Antibody Fv variants against a Trichoderma cyanovirin-N domain

The starting design is an antibody Fv that rests mainly by its heavy chain on a cyanovirin-N domain-containing protein from Trichoderma. All structures here are models, so every binding effect drawn from them is a prediction rather than a measurement.

Target sequence: MAFSQTAQDFRLDGSLLVATVATEAGDWVESVLDINEYIGNNDGFFEFGGSGIFDSVDVESWRLEGPLLITSLYRLDGSLAEEQVINLDDYIGNQDGVLVFNY

Starting design: VH: QVQLVQSGAELKKPGSSVKVSCKASGYSRINLPFNWVKQAPGQGLEWIGRIEQVSDEAHYNQDFKDKATLTVDKSTNTAYMELSSLRSEDTAVYYCARAFNDQFVDWGQGTLVTVSS VL: DIQMTQSPSTLSASVGDRVTITCKASENIRNKLSWYQQKPGKAPKLLIYGASKLLTGVPSRFSGSGSGTDFTLTISSLQPDDFATYYCGQYKGPPQTFGQGTKVEVK

In silico complex, binder last:
């Protein structure tokens, strides 16, 4: 998967992962993947195969450090869970200049 | 549970406007978008739009972008929907709803807006 | 916009019956489907999300299935409290859209 191996300038814009990624032809193009489509919040933990995680993030902690997605998540009851970390390289690849989520 | 309490029923004349409020209680500093849903008499549900509390950004169903205006007052945890240029087809119950994981997990009690000449 | 088509529009049933309601999406929505219950004069209540996951506190006689475009809500043994209107709703993309509803009424 490891999208970061063929990507540069990747960042978060709200729920969007934005990156400049390499095509098979060697060109560099912008690709956008909406994390909200693939990840939700399971009682303060990332839920792969869910959706809408950005509804309940603590915005000040929502960030990338390299390919690592980091945030604290609010539970449905309004309490804030401890900061969670996932490695997006485990789930996101680059298919010919397109970021693809595989879970 | 979080409770959403809406303002009371409104009887309006065509051409006027109405502002419906939705106050969230039991919230702390959670950033959940407020959503608004229309239900005309005897009809199904129609999503009007959502307002992003952190950014103050509103996103509308295209069918409602010239009808509804969504705002939020963060200090009172209250969302507002204003409907302009009211017509008879605007007669409906209007719900606010709180999204979590994109699903509407909490709903207000609804506000009946009646538009009659 | 993603259109949601429910069937039937109205269903007459007796207590103890197995009730099945279907919902069809105009395009692949994977599992991004919810089911809501609404009683007269009340707001909708979320029952099922992710096509098949019951919200905490929803009785186990409710179940959901399907993925892609075809989805089903099943009530295994209808109870008096279950006479209501049921809506499917998709949350794959904006605008969020709902089926037209299925009224489950006393036979």
């Amino acid at each position: 998967m490891a999208f970061s191996q063929t990507a540069q300038d990747f960042r978060l814009d709200g729920s969007l992962l934005v990156a400049t990624v390499a095509t098979e032809a060697g060109d560099w193009v912008e690709s956008v993947l909406d994390i909200n489509e693939y990840i939700g919040n399971n009682d303060g933990f990332f839920e792969f195969g869910g959706s809408g995680i950005f509804d309940s993030v603590d915005v000040e902690s929502w960030r990338l450090e390299g390919p690592l997605l980091i945030t604290s998540l609010y539970r449905l009851d309004g309490s804030l869970a401890e900061e969670q970390v996932i490695n997006l390289d485990d789930y996101i690849g680059n298919q010919d200049g397109v970021l693809v989520f595989n879970y | 549970q979080v409770q959403l309490v809406q303002s009371g029923a409104e009887l309006k004349k065509p051409g006027s406007s109405v502002k419906v409020s939705c106050k969230a209680s039991g919230y702390s500093r959670i950033n959940l978008p407020f959503n608004w849903v229309k239900q005309a008499p005897g009809q199904g549900l129609e999503w009007i739009g959502r307002i992003e509390q952190v950014s103050d950004e509103a996103h509308y169903n295209q069918d409602f972008k010239d009808k509804a205006t969504l705002t939020v007052d963060k200090s009172t945890n209250t969302a507002y929907m204003e409907l302009s240029s009211l017509r008879s087809e605007d007669t409906a119950v209007y719900y606010c709803a709180r999204a979590f994981n994109d699903q509407f997990v909490d709903w207000g009690q609804g506000t009946l807006v009646t538009v009659s000449s | 916009d993603i259109q949601m088509t429910q069937s039937p529009s109205t269903l007459s049933a007796s207590v103890g019956d197995r009730v099945t309601i279907t919902c069809k999406a105009s395009e692949n929505i994977r599992n991004k489907l919810s089911w809501y219950q609404q009683k007269p004069g009340k707001a909708p209540k979320l029952l099922i999300y992710g096509a098949s996951k019951l919200l905490t506190g929803v009785p186990s006689r409710f179940s959901g299935s399907g993925s892609g475009t075809d989805f089903t809500l099943t009530i295994s043994s209808l109870q008096p409290d279950d006479f209501a209107t049921y809506y499917c709703g998709q949350y794959k993309g904006p605008p969020q859209t709902f089926g037209q509803g299925t009224k489950v009424e006393v036979k």

HC and LC mark the binder's heavy and light chains, each numbered sequentially. In CDR-H3, HC Phe100 lies against target Asn41, Ser56, Arg75 and Leu76. HC Asn101 packs on target Gly40 and Asn41 and hydrogen bonds to the Asn41 backbone. The backbones of HC Asn101 and Asp102 both bond to target Asp55, a helix residue that also forms a salt bridge with HC Arg50. CDR-H1 reaches target Tyr74, while the light chain sits around target Ser51 and Glu47. Each variant is built on the template, the best design so far, and compared with it.

Predicted binding by the HC L32D/LC Y91W variant trails that of the template by a wide margin. HC Leu32 in CDR-H1 had packed on target Asp55 and Ser56, and LC Tyr91 in CDR-L3 on target Ser51. The variant settles into no reliable pose. A new carboxylate beside target Asp55 could be repelled, or the larger indole may not fit.

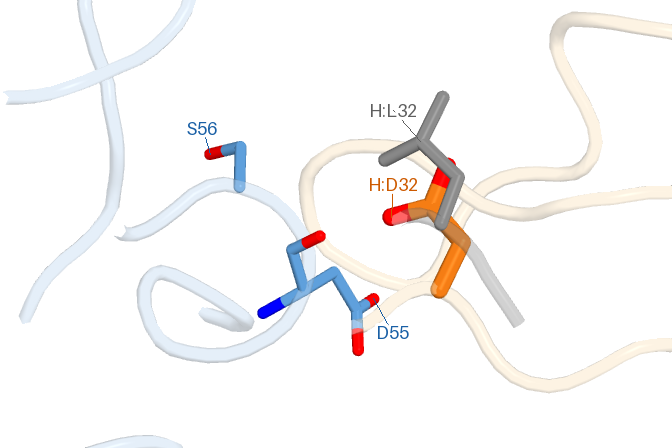
HC L32D beside target Asp55 and Ser56, with the old side chain gray, the new one orange and target residues blue. Only one of the repeated predictions is pictured each time, with dashes for its possible hydrogen bonds; some don't hold up in repeat predictions, and the text doesn't count them.

My read on HC L32K/LC R30W is probably no real difference in predicted affinity. HC Lys32 gives up the leucine's packing, and LC Trp30 in CDR-L1 makes no lasting contact where the arginine only grazed target Tyr38. HC Asn31 picks up target Val59. The leucine looks dispensable, but the template stays.

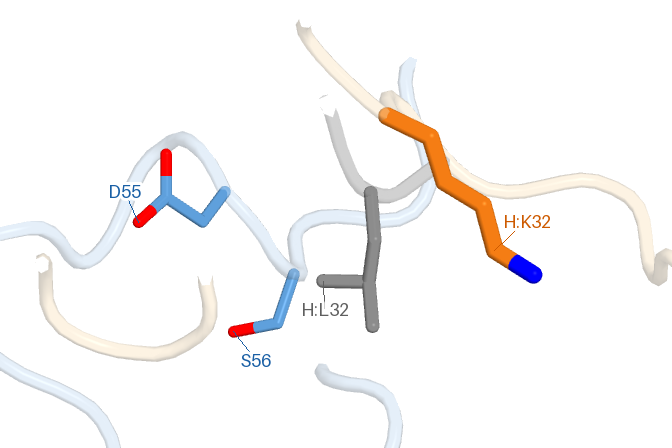
HC L32K with target Asp55 and Ser56.

HC R29F/N101M: a much worse binder in the prediction. HC Arg29 in CDR-H1 had bonded to target Tyr74 through its backbone, and HC Asn101 to the backbone of target Asn41. No trustworthy pose emerges. Methionine lacks the asparagine's amide, a plausible cost, though the phenylalanine may also contribute.

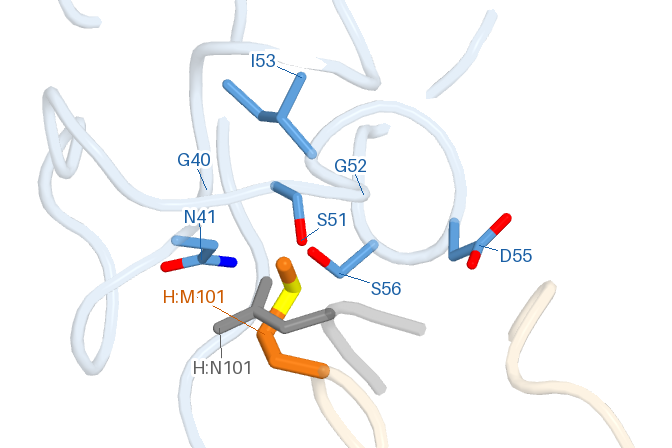
HC N101M among target Gly40, Asn41, Asp55 and nearby residues.

In the HC N101M/D102G variant, modeled recognition of the target is far poorer, again without a dependable pose. Besides the amide at HC 101, this removes HC Asp102, which bonded to the backbone of target Gly52. Glycine takes away an awkward charge near target Asp55, but may also loosen the loop whose backbone holds that residue.

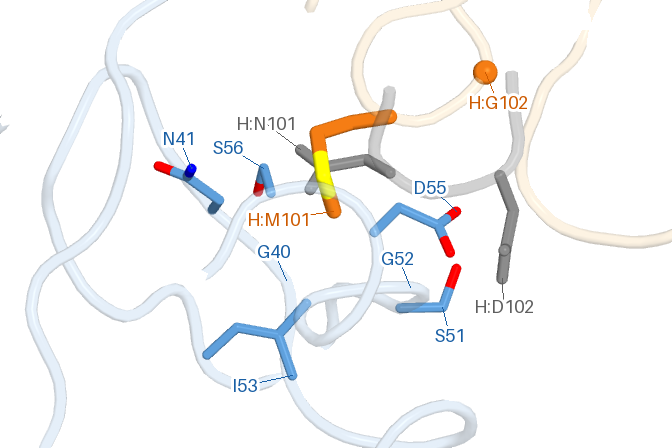
HC N101M/D102G near target Asn41, Gly52 and Asp55.

The complex with the HC F100H/N101V binder is predicted to be much looser than with the template, and its contacts cannot be assigned with confidence. Histidine offers a smaller, more polar ring to target Arg75 and Leu76, and valine's side chain cannot hydrogen bond to target Asn41. Either could be responsible.

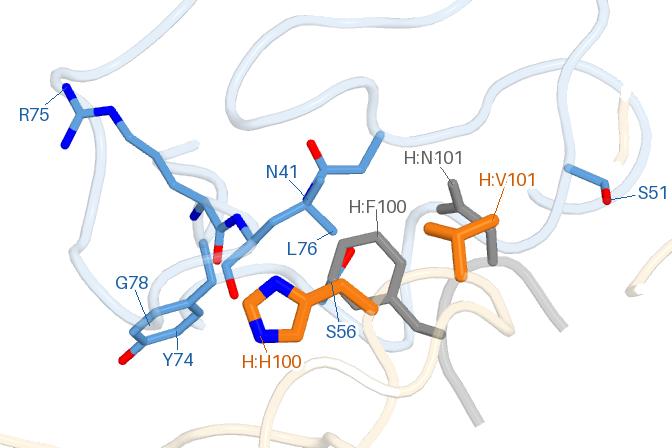
HC F100H/N101V near target Asn41, Ser56, Arg75 and Leu76.

The computed verdict on HC F100L/LC Y91G is sharply reduced binding. Two aromatic rings go at once, one from beside target Arg75 and Leu76 and one from target Ser51, and the model finds no convincing placement. Leucine keeps the hydrophobicity at HC 100 but perhaps not the necessary flat shape.

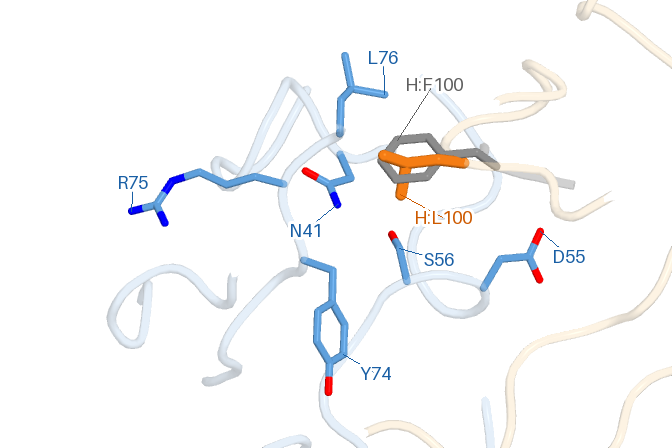
HC F100L with target Asn41, Ser56, Arg75 and Leu76.

Binding by the HC F100Y/N101D variant is expected to fall far behind the template's. The pose is again uncertain. Aspartate has the shape of asparagine but cannot donate its side-chain hydrogen bond, and it adds negative charge near target Asp55. Tyrosine adds a hydroxyl to a ring already surrounded by target residues.

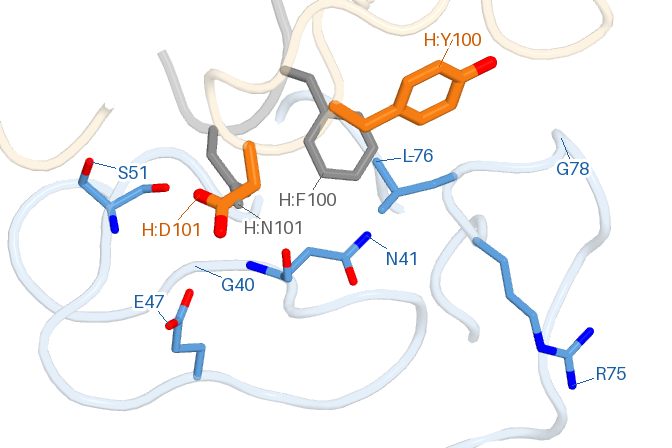
HC F100Y/N101D near target Gly40, Asn41, Arg75 and Leu76.

For HC R29S/E57Y, my read is a probable gain in predicted affinity. HC Ser29 loses the backbone bond to target Tyr74, while HC Tyr57 in CDR-H2 packs on target Leu16, where the glutamate had no steady partner. The binder shifts, bringing HC Asn31 onto target Val59, HC Pro33 onto target Phe54 and HC Glu52 to the backbone of target Ser15. Trading an acid for a ring may suit this acidic target, though neither mutation is isolated. This becomes the template.

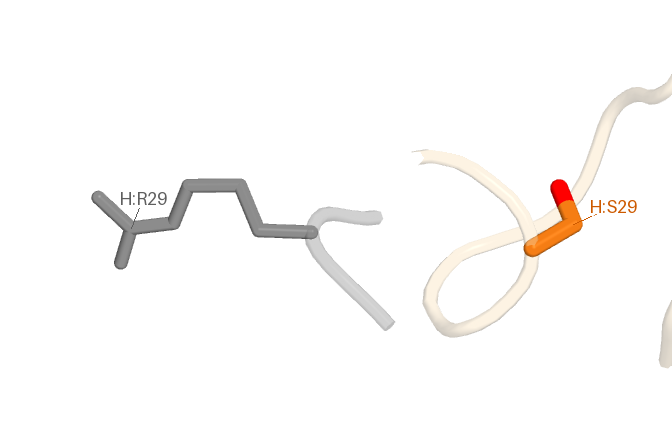
HC R29S with the old binder laid onto the new pose, and no target residue close enough to draw.

HC L32A/D102N/LC K92E: predicted to be a better binder. HC Asn102 keeps both bonds the aspartate makes in the shifted pose, to target Ser51 and Asp55, without putting like charges together. That relief is the likeliest explanation, since HC 32 only brushes target Asp55, and LC 92 target Ser51, before and after. All three mutations carry forward.

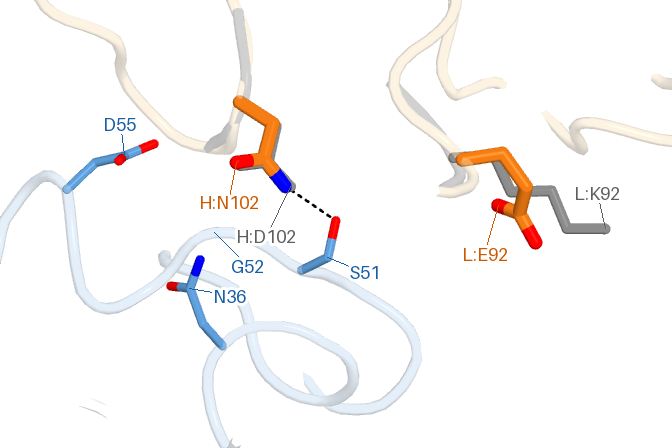
HC D102N/LC K92E near target Asn36, Ser51, Gly52 and Asp55.

In the HC F100Y/LC L55R variant, predicted recognition is much poorer. HC Tyr100 retains the phenylalanine's packing and adds hydrogen bonds to target Asn41 and the backbones of Tyr74 and Leu76. HC Ser29 also meets target Tyr74. In CDR-L2, however, LC Arg55 abandons the leucine's contact with target Leu76. That loss may matter, or burying the hydroxyl may cost more than its bonds repay.

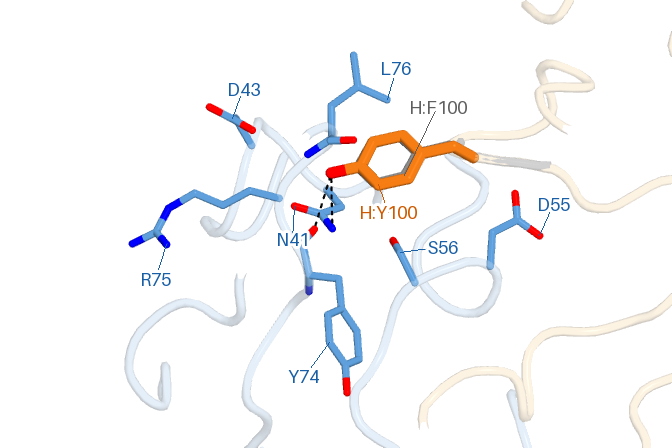
HC F100Y surrounded by target Asn41, Tyr74, Arg75 and Leu76.

With HC S29M/V54F/A99N, the modeled complex is likely looser than the template's. HC Met29 gains packing on target Ser56 and Tyr74, and HC Asn99 presses on target Asp55, which the alanine hardly reached. In CDR-H2, the new ring at HC 54 keeps the valine's contact with target Phe54 but not Val59. The pose moves, and LC Lys53 pairs with target Glu47, but HC Pro33 leaves target Phe54 and HC Glu52 loses its bonds to target Ser15. The added bulk seems to displace more than it secures.

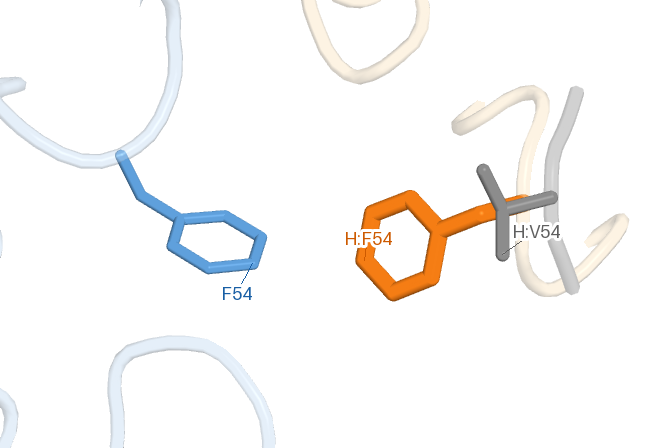
HC V54F beside target Phe54, with the old binder laid onto the new pose.

The verdict on HC R50F/E52Y/LC L55F is greatly reduced binding in the model. In the template, CDR-H2 holds target Asp34 through an HC Arg50 salt bridge and target Ser15 through HC Glu52 hydrogen bonds. The aromatics keep neither, although HC Tyr52 still touches target Phe54 and LC Phe55 still covers target Leu76. The binder slides, gaining contacts with target Gly40, Asp55 and Val57 while HC Pro33 and Val54 lose their hydrophobic partners. The missing polar anchors are a reasonable suspect.

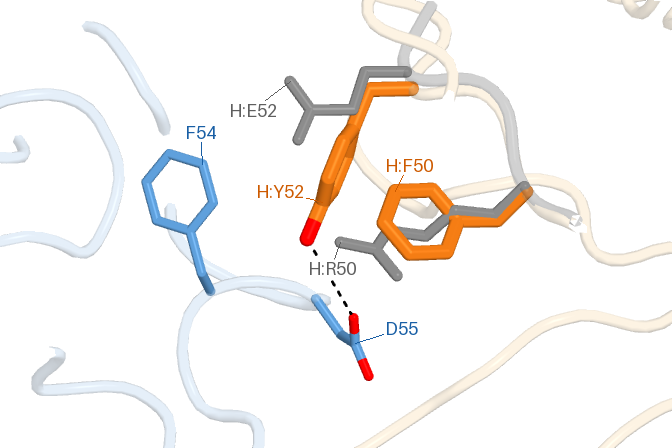
HC R50F/E52Y near target Phe54 and Asp55, with the old binder laid onto the new pose.

Predicted binding by the HC A99R/N102F variant surpasses that of the template. HC Arg99 turns a glancing contact with target Asp55 into packing and a salt bridge. HC Phe102 trades the hydrogen bond to target Ser51 for packing on Asn36, Ser51 and Gly52, while its backbone still holds Asp55. As the pose shifts, HC Arg98 bonds to the backbones of target Arg75 and Leu76, and HC Asn31 moves from target Val59 to Asp58. Contacts from HC Pro33 to target Phe54 and from HC Glu52 to the target Ser15 backbone lapse. Charge pairing and a ring lying over glycine could both help, and the pair joins the template.

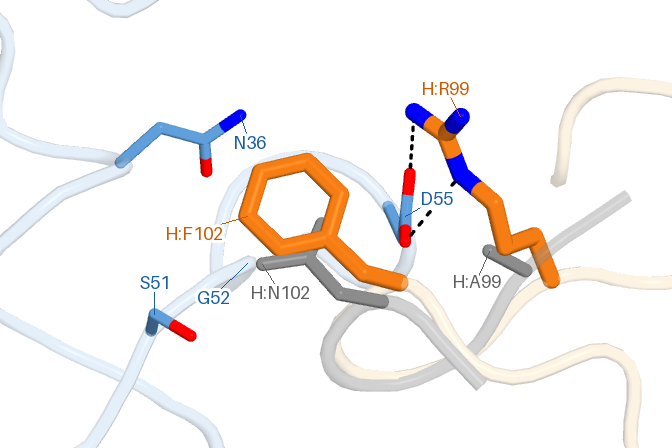
HC A99R/N102F with target Asn36, Ser51, Gly52 and Asp55.

I read HC G26L/N31S/F100Y as a probable large loss in predicted affinity. In CDR-H1, HC Leu26 loses the glycine's faint contact with target Asp77 and Gly78, and HC Ser31 keeps target Asp58 but releases Tyr74. HC Val54 gains target Val59. HC Tyr100 again preserves the packing and adds hydrogen bonds, here to target Asn41, Asp43 and Tyr74. The contacts do not readily explain so large a drop, but tyrosine at HC 100 has now appeared in three unfavorable combinations.

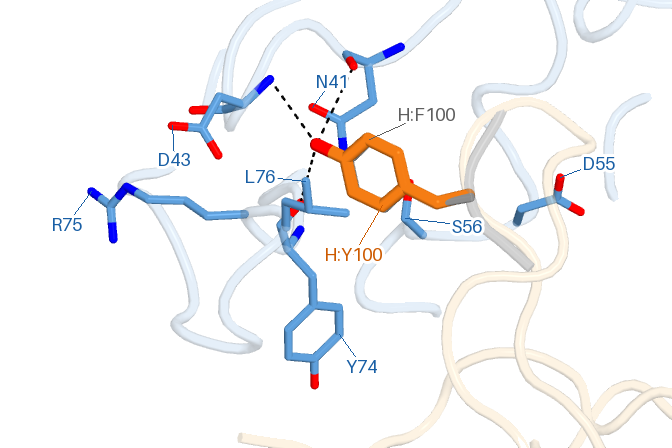
HC F100Y with target Asn41, Asp43, Tyr74 and neighboring residues.

HC S28K/N31G/V54D: no real change in computed binding. HC Lys28 loses the serine's bonds to the backbones of target Gly78 and Leu80 and its packing on Ser79. HC Gly31 gives up hydrogen bonds to target Asp58 and Tyr74, while HC Asp54 touches target Val59, where the valine had no steady contact. These CDR-H1 contacts may be expendable, or their loss offset. The template stays.

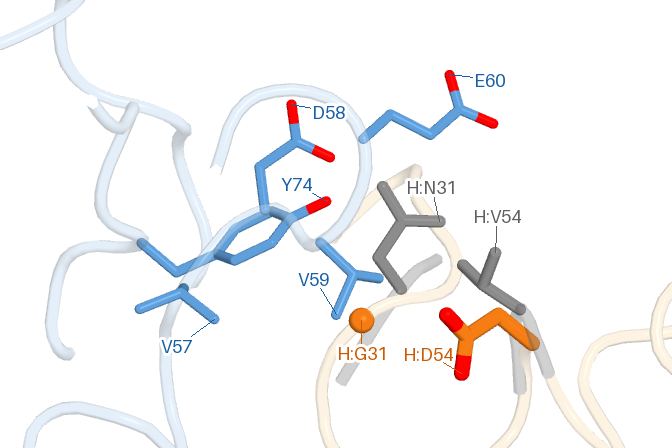
HC N31G/V54D near target Asp58, Val59 and Tyr74.

The best design overall carries HC R29S/L32A/E57Y/A99R/D102F and LC K92E. It is predicted to bind far better than the starting design, through a confidently modeled interface built from CDR-H3 and CDR-H1.

Final design: VH: QVQLVQSGAELKKPGSSVKVSCKASGYSSINAPFNWVKQAPGQGLEWIGRIEQVSDYAHYNQDFKDKATLTVDKSTNTAYMELSSLRSEDTAVYYCARRFNFQFVDWGQGTLVTVSS VL: DIQMTQSPSTLSASVGDRVTITCKASENIRNKLSWYQQKPGKAPKLLIYGASKLLTGVPSRFSGSGSGTDFTLTISSLQPDDFATYYCGQYEGPPQTFGQGTKVEVK

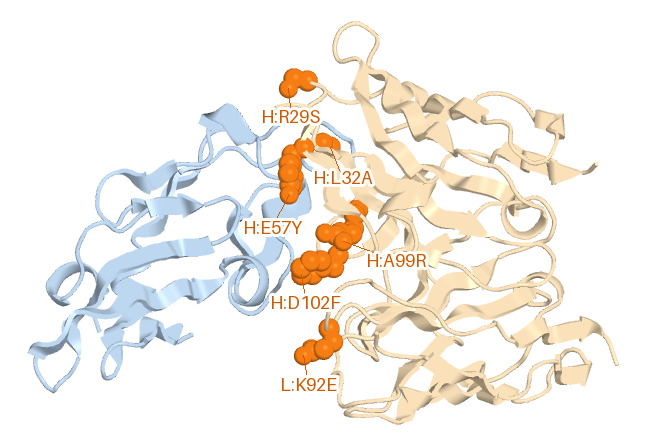
The whole final complex, with the target pale blue, the binder pale orange and side chains that differ from the start as orange spheres.

For this target, the predictions favor a CDR-H3 that grips Asp55 and the surface around it. That means arginine at HC 99 for the salt bridge, phenylalanine at HC 100 against target Asn41, Ser56, Arg75 and Leu76, and asparagine at HC 101 for the target Asn41 backbone. HC 102 does best as an uncharged ring over target Ser51 and Gly52, tested together with HC Arg99. HC Arg98 and Val105 flank target Leu76. Small polar residues at HC 28, 29 and 31 bond to the target's Tyr74 to Leu80 loop and Asp58, although HC 28 and 31 appear to tolerate change.

The predictions argue against acidic side chains near target Asp55, and against replacing HC Phe100 or Asn101, even when the replacement adds hydrogen bonds. Every variant that changed either position fares far worse, though always in company with another mutation. Bulky aromatics in place of HC Arg50, Glu52 or Val54 also feature only in variants predicted to bind less well.